A nanobody against a Bradyrhizobium DUF6314 domain-containing protein

Target sequence: MIADGPQAAVVSAWRSPGDVFACLRGEWKLLRRLDGRGWMQGTATFSDGADGNLAYHERGRVRLDAQEFKAERKYVFAARAAGFAVYFAETPLRLFHEVKLTLANGTLTGQASHLCAADLYRSRYAFLPDGRFTIEHEVSGPKKSYLLSTMFAR

Starting nanobody, numbered sequentially along the chain: QVQLQESGGGLVQAGDSLRLSCAASGRTISTYTMGWFRQAPGKEREFVAASRTSTMYADSVKGRFTISRNNAKNTVYLQMNSLKPEDTAVYYCVADQDPFGVFPYREEEYDYWGQGTQVTVSS

Backbone model:
């Protein structure tokens, strides 16, 4: 767990906007809150893919509305000079959004949005000095409104 | 940008089986939550089944209906066994491109709907 790591390793985890992509490689534990109605606990991996991209694959157990089930999700991450792009894992790849990161007080943050039909997906990424990162997705549209908040640690 | 077309509906007797198909076009469905809803005459639409990486079923069809998919053919199926007159409805194929797929049993999560296929189960 991140709490047990050396202090120097935690401080150096992210460095700069351009370094984040390479630091993502590997396995992460995740905990996700589902709009106050449930949670997901599982793992996510960033593994080497085509053209220097990272294949993202999460899997875990979801508890929602008093039911439990397994879930998984896949994306493709691609490097950018000051962050990364995220693609739906489709053939051909379809852009979800691009994230430009800025550094303040040891935290790298970025925001992005994606319009799917009438639904707007607003996303916020935070790469914390201790080596954890978070992703928040706020989904809003004529019939949808919810917030997903995920913490990643290793 | 996803178009959905159901097929395989018809008139059958109670106890029979029927397999519905839903052909998707426009985009590959491998990362979509796919599902089925139904609407009987004079009733509200109701959830039947959904599939992405695992499956979920309405209690009224558990053990009798099976959702499956063939991503290579861009097609989702609903196998309906031990049909009952109360299964009579128009069956709609649905697709949700939402990258999170959090609430697959809610019709509000689905922006893509087929025109529907009629299933009639006589006693």
């Amino acid at each position: 767990m991140i709490a047990d790591g050396p202090q120097a390793a935690v401080v150096s985890a992210w460095r700069s906007p351009g370094d984040v992509f390479a630091c993502l490689r590997g396995e992460w534990k995740l905990l996700r809150r589902l709009d106050g109605r449930g949670w997901m606990q599982g793992t996510a991996t960033f593994s080497d893919g085509a053209d220097g991209n990272l294949a993202y694959h999460e899997r875990g157990r979801v508890r929602l509305d008093a039911q439990e089930f397994k879930a998984e999700r896949k994306y493709v991450f691609a490097a950018r000079a000051a962050g990364f792009a995220v693609y739906f894992a489709e053939t051909p790849l379809r852009l979800f959004h691009e994230v430009k990161l800025t550094l303040a007080n040891g935290t790298l943050t970025g925001q992005a949005s994606h319009l799917c039909a009438a639904d707007l997906y607003r996303s916020r990424y935070a790469f914390l000095p201790d080596g954890r990162f978070t992703i928040e997705h706020e989904v809003s549209g004529p019939k949808k409104s919810y917030l997903l908040s995920t913490m990643f640690a290793r | 940008q996803v178009q959905l077309q159901e097929s395989g509906g018809g008139l059958v007797q109670a106890g029979d089986s029927l397999r519905l198909s839903c052909a998707a076009s426009g985009r590959t469905i491998s990362t979509y939550t796919m599902g089925w809803f139904r609407q009987a005459p004079g009733k509200e639409r109701e959830f039947v089944a959904a599939s992405r990486t695992s499956t979920m079923y309405a209690d009224s069809v558990k053990g009798r209906f099976t959702i499956s998919r063939n991503n290579a053919k861009n097609t989702v199926y609903l196998q309906m066994n031990s049909l009952k007159p109360e299964d009579t409805a128009v069956y709609y194929c649905v697709a949700d491109q939402d990258p999170f797929g959090v609430f697959p049993y809610r019709e509000e999560e689905y922006d893509y709907w087929g025109q529907g296929t009629q299933v009639t189960v006589s006693s």

Every structure and binding outcome here was computed, and none was measured.

1. The first variant combined T28D, F100L and G101A. The binder's Phe100, in CDR3, lay against target Arg73, Phe96, Tyr121, His137, Val139 and Leu148, while its Thr28 and Gly101 only grazed the target. One would expect this variant to bind about as tightly as the parent sequence, which was kept. Leucine still reached target Phe96, Tyr121 and His137, suggesting that this pocket did not require an aromatic ring.

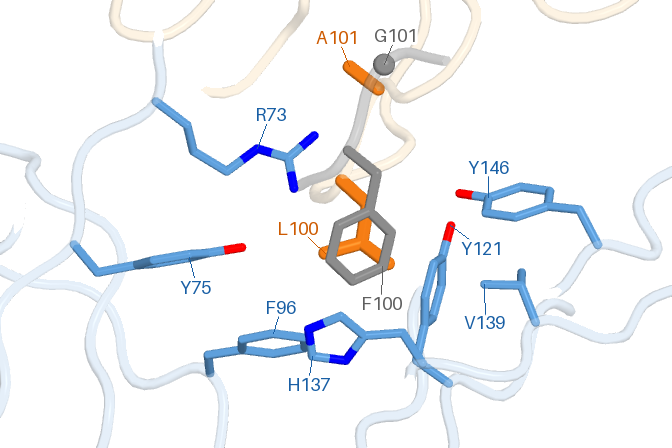
F100L and G101A near target Arg73, Phe96 and Tyr121, with old side chains gray, new ones orange and target residues blue. Here and below, any dashes link polar atoms that lie close in one sampled model; the text follows the consensus of the predictions, so the two can differ.

2. Y32F altered a tyrosine that brushed target Glu90 and Arg94, and R52H replaced an arginine close to target Arg73. The variant was predicted to associate about as readily as the parent sequence, which stayed. Neither new residue held a contact, and removing the like-charge pairing brought no evident benefit.

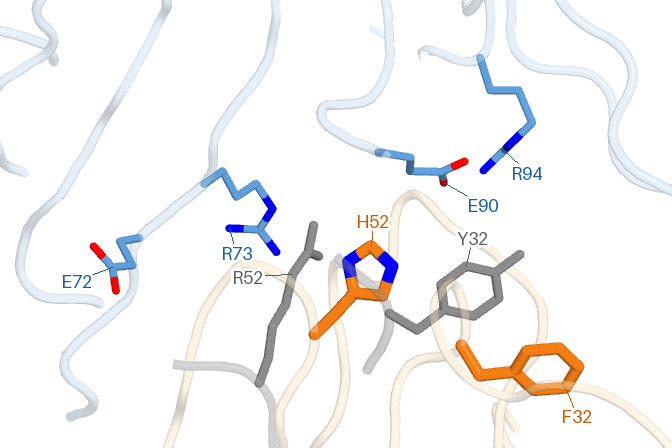
R52H and Y32F with target Arg73, Glu90 and Arg94.

3. R27Q replaced a CDR1 arginine salt-bridged to target Glu90, and D111N changed a CDR3 residue with no stable partner. Predicted affinity hardly moved, so neither was adopted. The bridge disappeared, while binder Asn111 hydrogen-bonded to target Asp119. Either the bridge was worth little, or the new bond offset its loss.

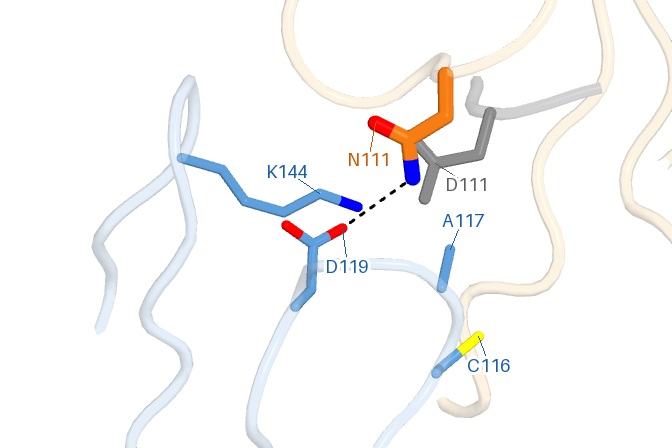
D111N near target Asp119 and Lys144.

4. Y32F returned with D98L and E109P. The binder's Asp98 had formed a salt bridge with target Lys144, hydrogen-bonded to Tyr146 and touched Tyr121; its Glu109 also rested against that lysine. One would expect weaker binding than from the parent sequence, which was retained. The complex could not be modelled with confidence, so lost charge pairing is only a plausible explanation.

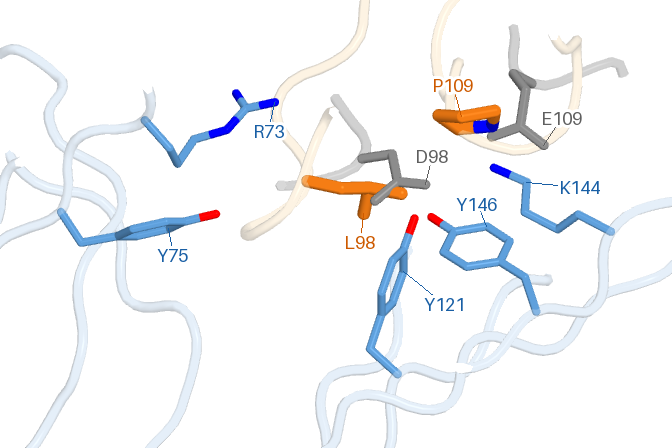
D98L and E109P with target Tyr121, Lys144 and Tyr146.

5. Y32W, F100W and D111Q enlarged the binder's pocket-filling phenylalanine and changed two peripheral residues. Modelled association was about the same, leaving the parent sequence in place. Tryptophan at position 100 lay against target Tyr75 and Phe96 and hydrogen-bonded to His137, but gave up other pocket contacts, apparently an even trade.

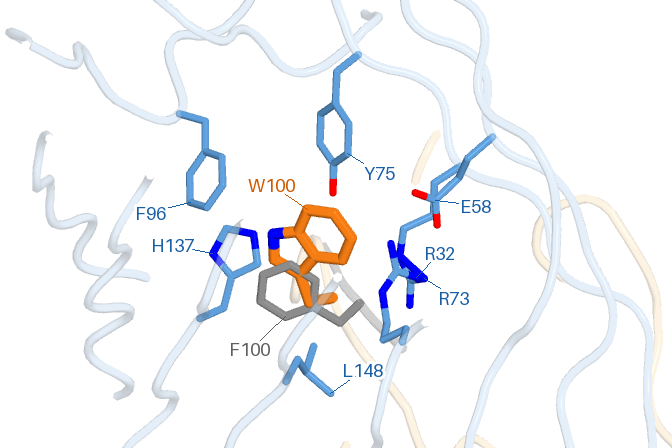
F100W among target Tyr75, Phe96 and His137.

6. T28S and M56Y accompanied another F100L. The binder's Met56, in CDR2, had leaned on target Phe69. Under these mutations, computed affinity stayed roughly level, and the parent sequence stood. Tyrosine kept the contact with target Phe69 and leucine again occupied the pocket, suggesting that both sites accepted different hydrophobic shapes.

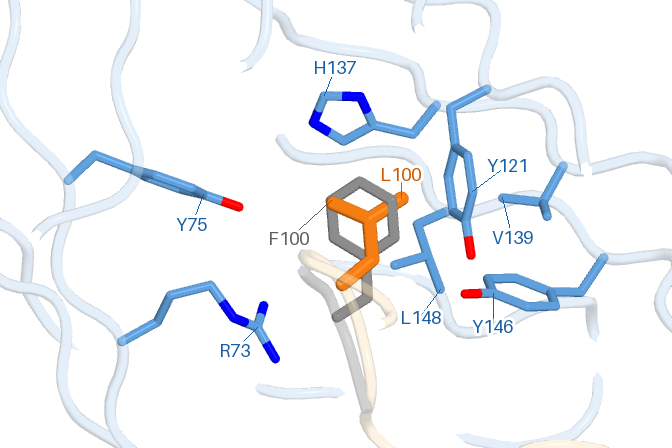
F100L among target Tyr121, His137 and Leu148.

7. Y105F removed the hydroxyl from a tyrosine hydrogen-bonded to target Asp65, and E108W replaced a glutamate that skimmed target Lys143. One would expect binding about as tight as before, and neither mutation was kept. The phenylalanine met target Leu64, Gln67 and Phe69, the tryptophan met target Lys144 and Tyr146, and binder Arg106 paired with target Asp65. These gains may have compensated for the lost bond.

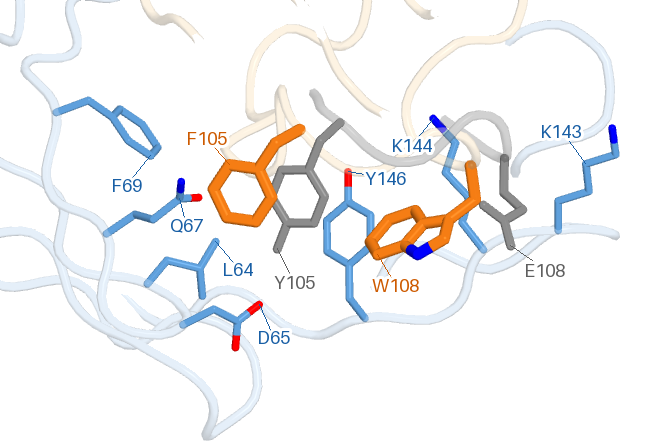
Y105F and E108W with target Asp65, Phe69, Lys144 and Tyr146.

8. R52W replaced the arginine near target Arg73, and P104A replaced a CDR3 proline with no lasting target contact. This variant was predicted to associate more readily and became the parent sequence. Neither new residue engaged the target, although binder Gln97 gained a backbone hydrogen bond to target Lys144. Removing proline may have let the loop settle differently; charge relief alone seems less likely, given variant 2.

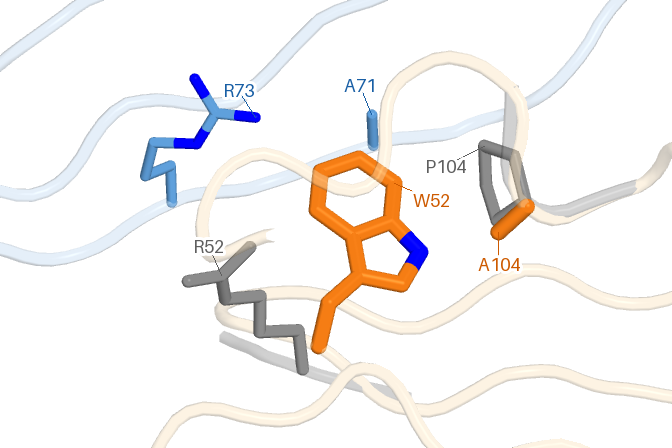
R52W and P104A near target Ala71 and Arg73, with the old binder laid onto the new pose.

9. W52R restored arginine at an idle position, alongside F100L in the pocket and F103L. The binder's Phe103 had contacted target Arg37, Leu64 and Tyr146. Predicted affinity rose sharply, and all three were carried forward. Binder Arg52 now formed a salt bridge with target Glu90, and both leucines kept some of the former contacts. Binder Phe47 reached target Phe69, and binder Tyr57 bonded backbone to backbone with target Lys70. Smaller CDR3 side chains may have allowed a closer fit along that strand, but no mutation was isolated.

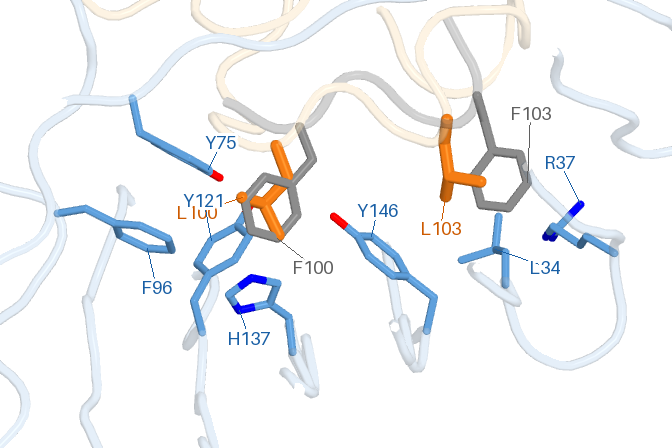
F100L and F103L with target Arg37, Phe96, Tyr121 and Tyr146.

10. M34I changed a CDR1 residue without a target partner, and S54N changed a serine now resting against target Arg73. One would expect tighter binding from this variant, which became the parent sequence. Asparagine kept the same contact, and binder Val102 gained one with target Leu34. These small differences do not clearly explain the improvement.

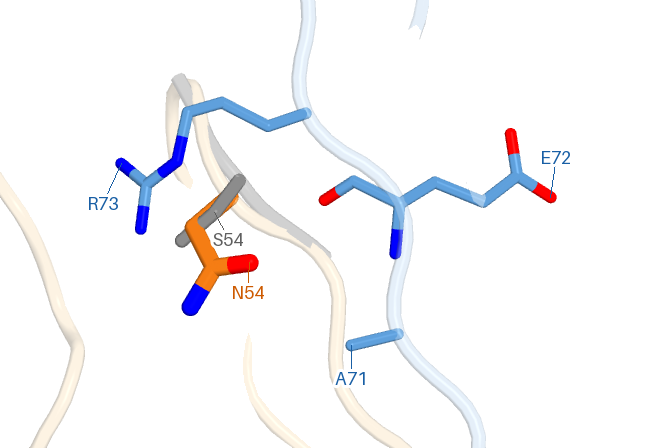
S54N beside target Glu72 and Arg73.

11. D59R was paired with Y105F. Binder Asp59 had shared a backbone hydrogen bond with target Glu68 and a salt bridge with Arg61, while binder Tyr105 bonded to target Asp65. The variant was predicted to associate far less readily and was dropped. The arginine formed a salt bridge with target Glu68, but those earlier bonds were lost. Because variant 7 tolerated Y105F, the charge reversal is suspect, though the hydroxyl may have mattered more here.

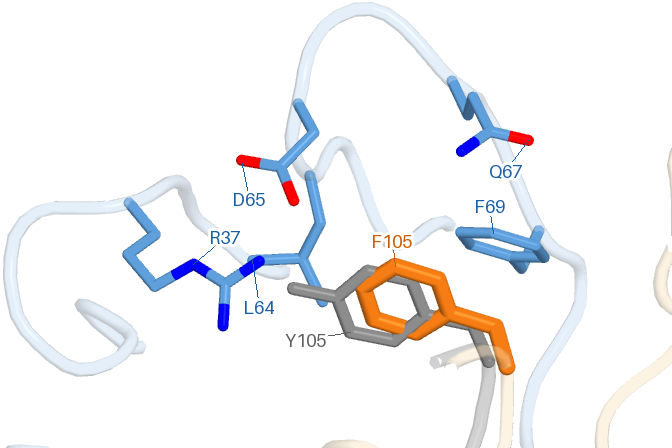
Y105F near target Leu64, Asp65 and Phe69.

12. N54Y and L103D replaced residues lying against target Arg73 and Tyr146, respectively. Computed affinity fell, so the parent sequence remained. Tyrosine preserved its position's contact, whereas aspartate left target Tyr146 for a salt bridge with Arg37. That bridge may not have repaid the cost of putting charge in a partly hydrophobic site.

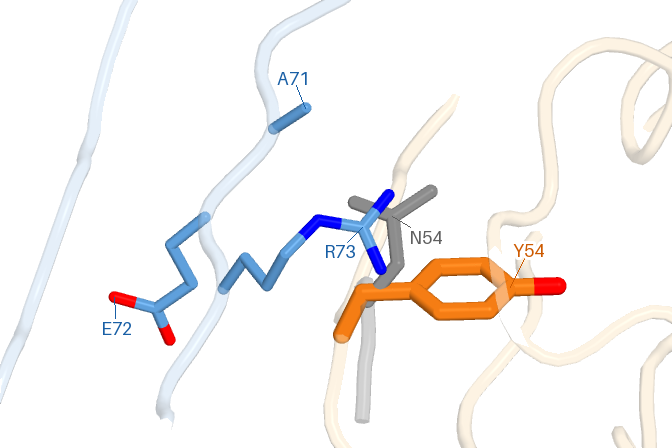
N54Y beside target Glu72 and Arg73.

13. Y57R changed the residue bonded to the backbone of target Lys70, and L103I reshaped the leucine against target Tyr146. One would expect much weaker binding, and the variant was discarded. The binder shifted, losing both interactions and its Arg52 bridge to target Glu90. Either mutation could have disturbed the fit.

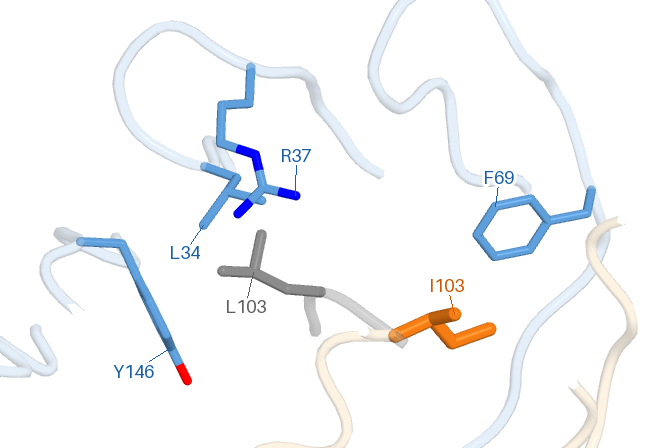
L103I with target Leu34, Arg37 and Tyr146.

14. T28S, D96G and G101L came next. Of the binder residues replaced, only Asp96 held a steady contact, a salt bridge to target Lys144. The variant was predicted to associate more readily and became the parent sequence. That bridge vanished and the new leucine merely grazed target Arg73, but binder Asn54 gained a hydrogen bond to the backbone of target Lys74. Binder Thr53 also moved onto target Ala89 and Glu90, so the benefit may have been indirect.

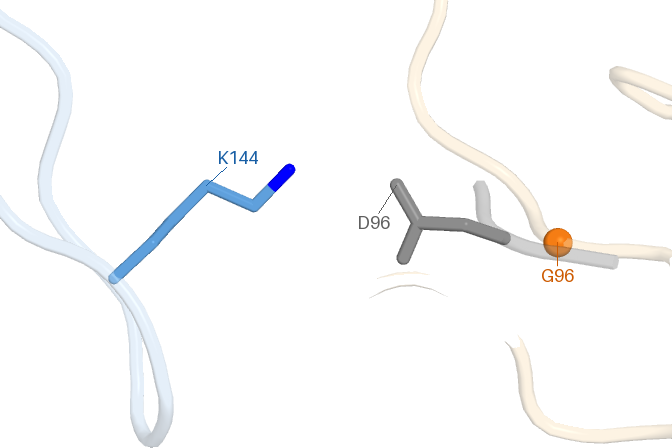
D96G near target Lys144.

15. M56Q and Y105M changed residues that both touched target Phe69, with the tyrosine also engaging Leu64 and Asp65. Predicted affinity dropped steeply, and neither was retained. The new methionine reached only target Phe69, glutamine left it, and several CDR2 hydrogen bonds disappeared. Thinner hydrophobic cover probably loosened the neighbouring strand pairing.

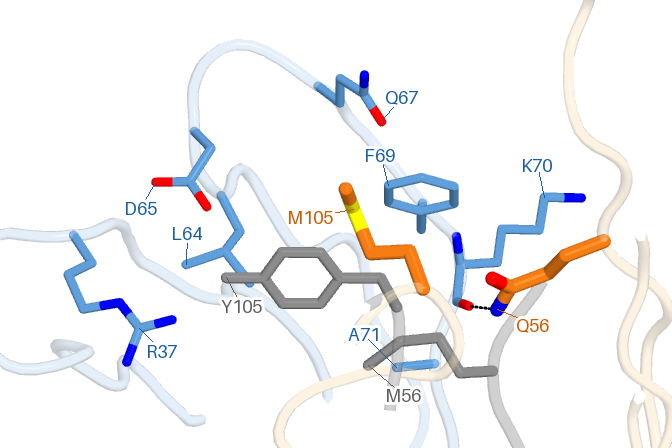
Y105M and M56Q around target Leu64, Asp65 and Phe69.

16. Y57E and D98N altered the binder's backbone partner for target Lys70 and an acidic partner for target Lys144. One would expect far weaker binding than from the parent sequence, which was kept. Glutamate preserved the backbone bond, but neutral asparagine lost the salt bridge. This fits a need for charge at binder position 98, although losing the tyrosine ring could also have contributed.

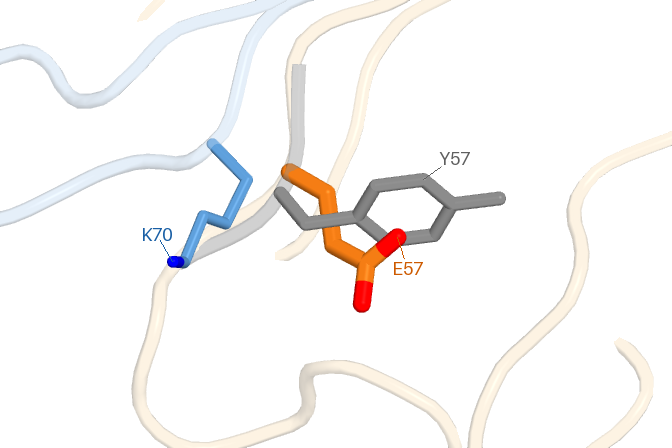
Y57E beside target Lys70.

17. T53D replaced the threonine against target Ala89 and Glu90, and L101F enlarged the leucine skimming target Arg73. The variant was predicted to associate much less readily and was set aside. Phenylalanine made a backbone hydrogen bond to target Arg73, but aspartate made only glancing contacts, and binder Asp98 lost its bridge to target Lys144. Repulsion between the new aspartate and target Glu90 is one possible cause.

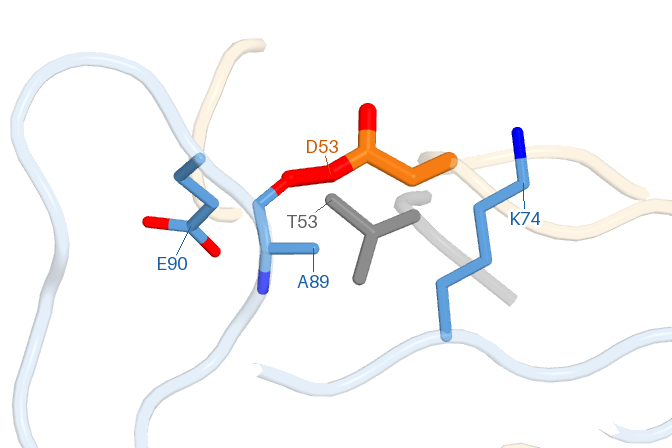
T53D near target Lys74, Ala89 and Glu90.

The best design was variant 14, predicted to bind far more tightly than the starting nanobody. It carried T28S, M34I, S54N, D96G, F100L, G101L, F103L and P104A.

Final sequence: QVQLQESGGGLVQAGDSLRLSCAASGRSISTYTIGWFRQAPGKEREFVAASRTNTMYADSVKGRFTISRNNAKNTVYLQMNSLKPEDTAVYYCVAGQDPLLVLAYREEEYDYWGQGTQVTVSS

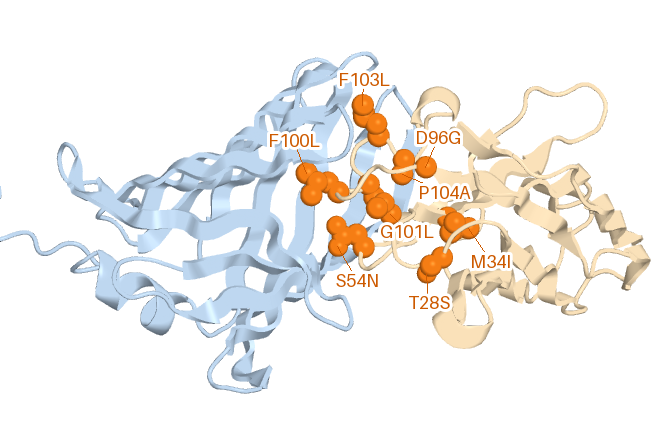
The final complex, with the target pale blue, the binder pale orange and side chains that differ from the start as orange spheres.

The predictions favored a binder whose CDR2 ran along a target strand, with Thr55, Tyr57 and Asp59 bonding to the backbones of target Glu72, Lys70 and Glu68. Nearby, the preferred design placed positive Arg52 and small, neutral Thr53 beside target Glu90, and used its Asn54 to hydrogen-bond with target Lys74 and Tyr75. Its hydrophobic Phe47, Met56 and Tyr105 covered target Phe69, with the tyrosine also bonding to target Asp65.

In CDR3, the predictions favored nonpolar side chains: Pro99 and Leu100 around target Tyr121, and Val102 and Leu103 against target Tyr146. Extra bulk at binder position 100 offered no evident advantage. The binder's acidic Asp98 and Glu109 paired with target Lys144, whereas its Asp96 was dispensable.

The predictions argued against removing the binder's charge at 98, reversing it at 59, adding acids at 53 or 103, placing charge at 57, or thinning the cover over target Phe69. Each of these came with other mutations, so the individual warnings remain inferences.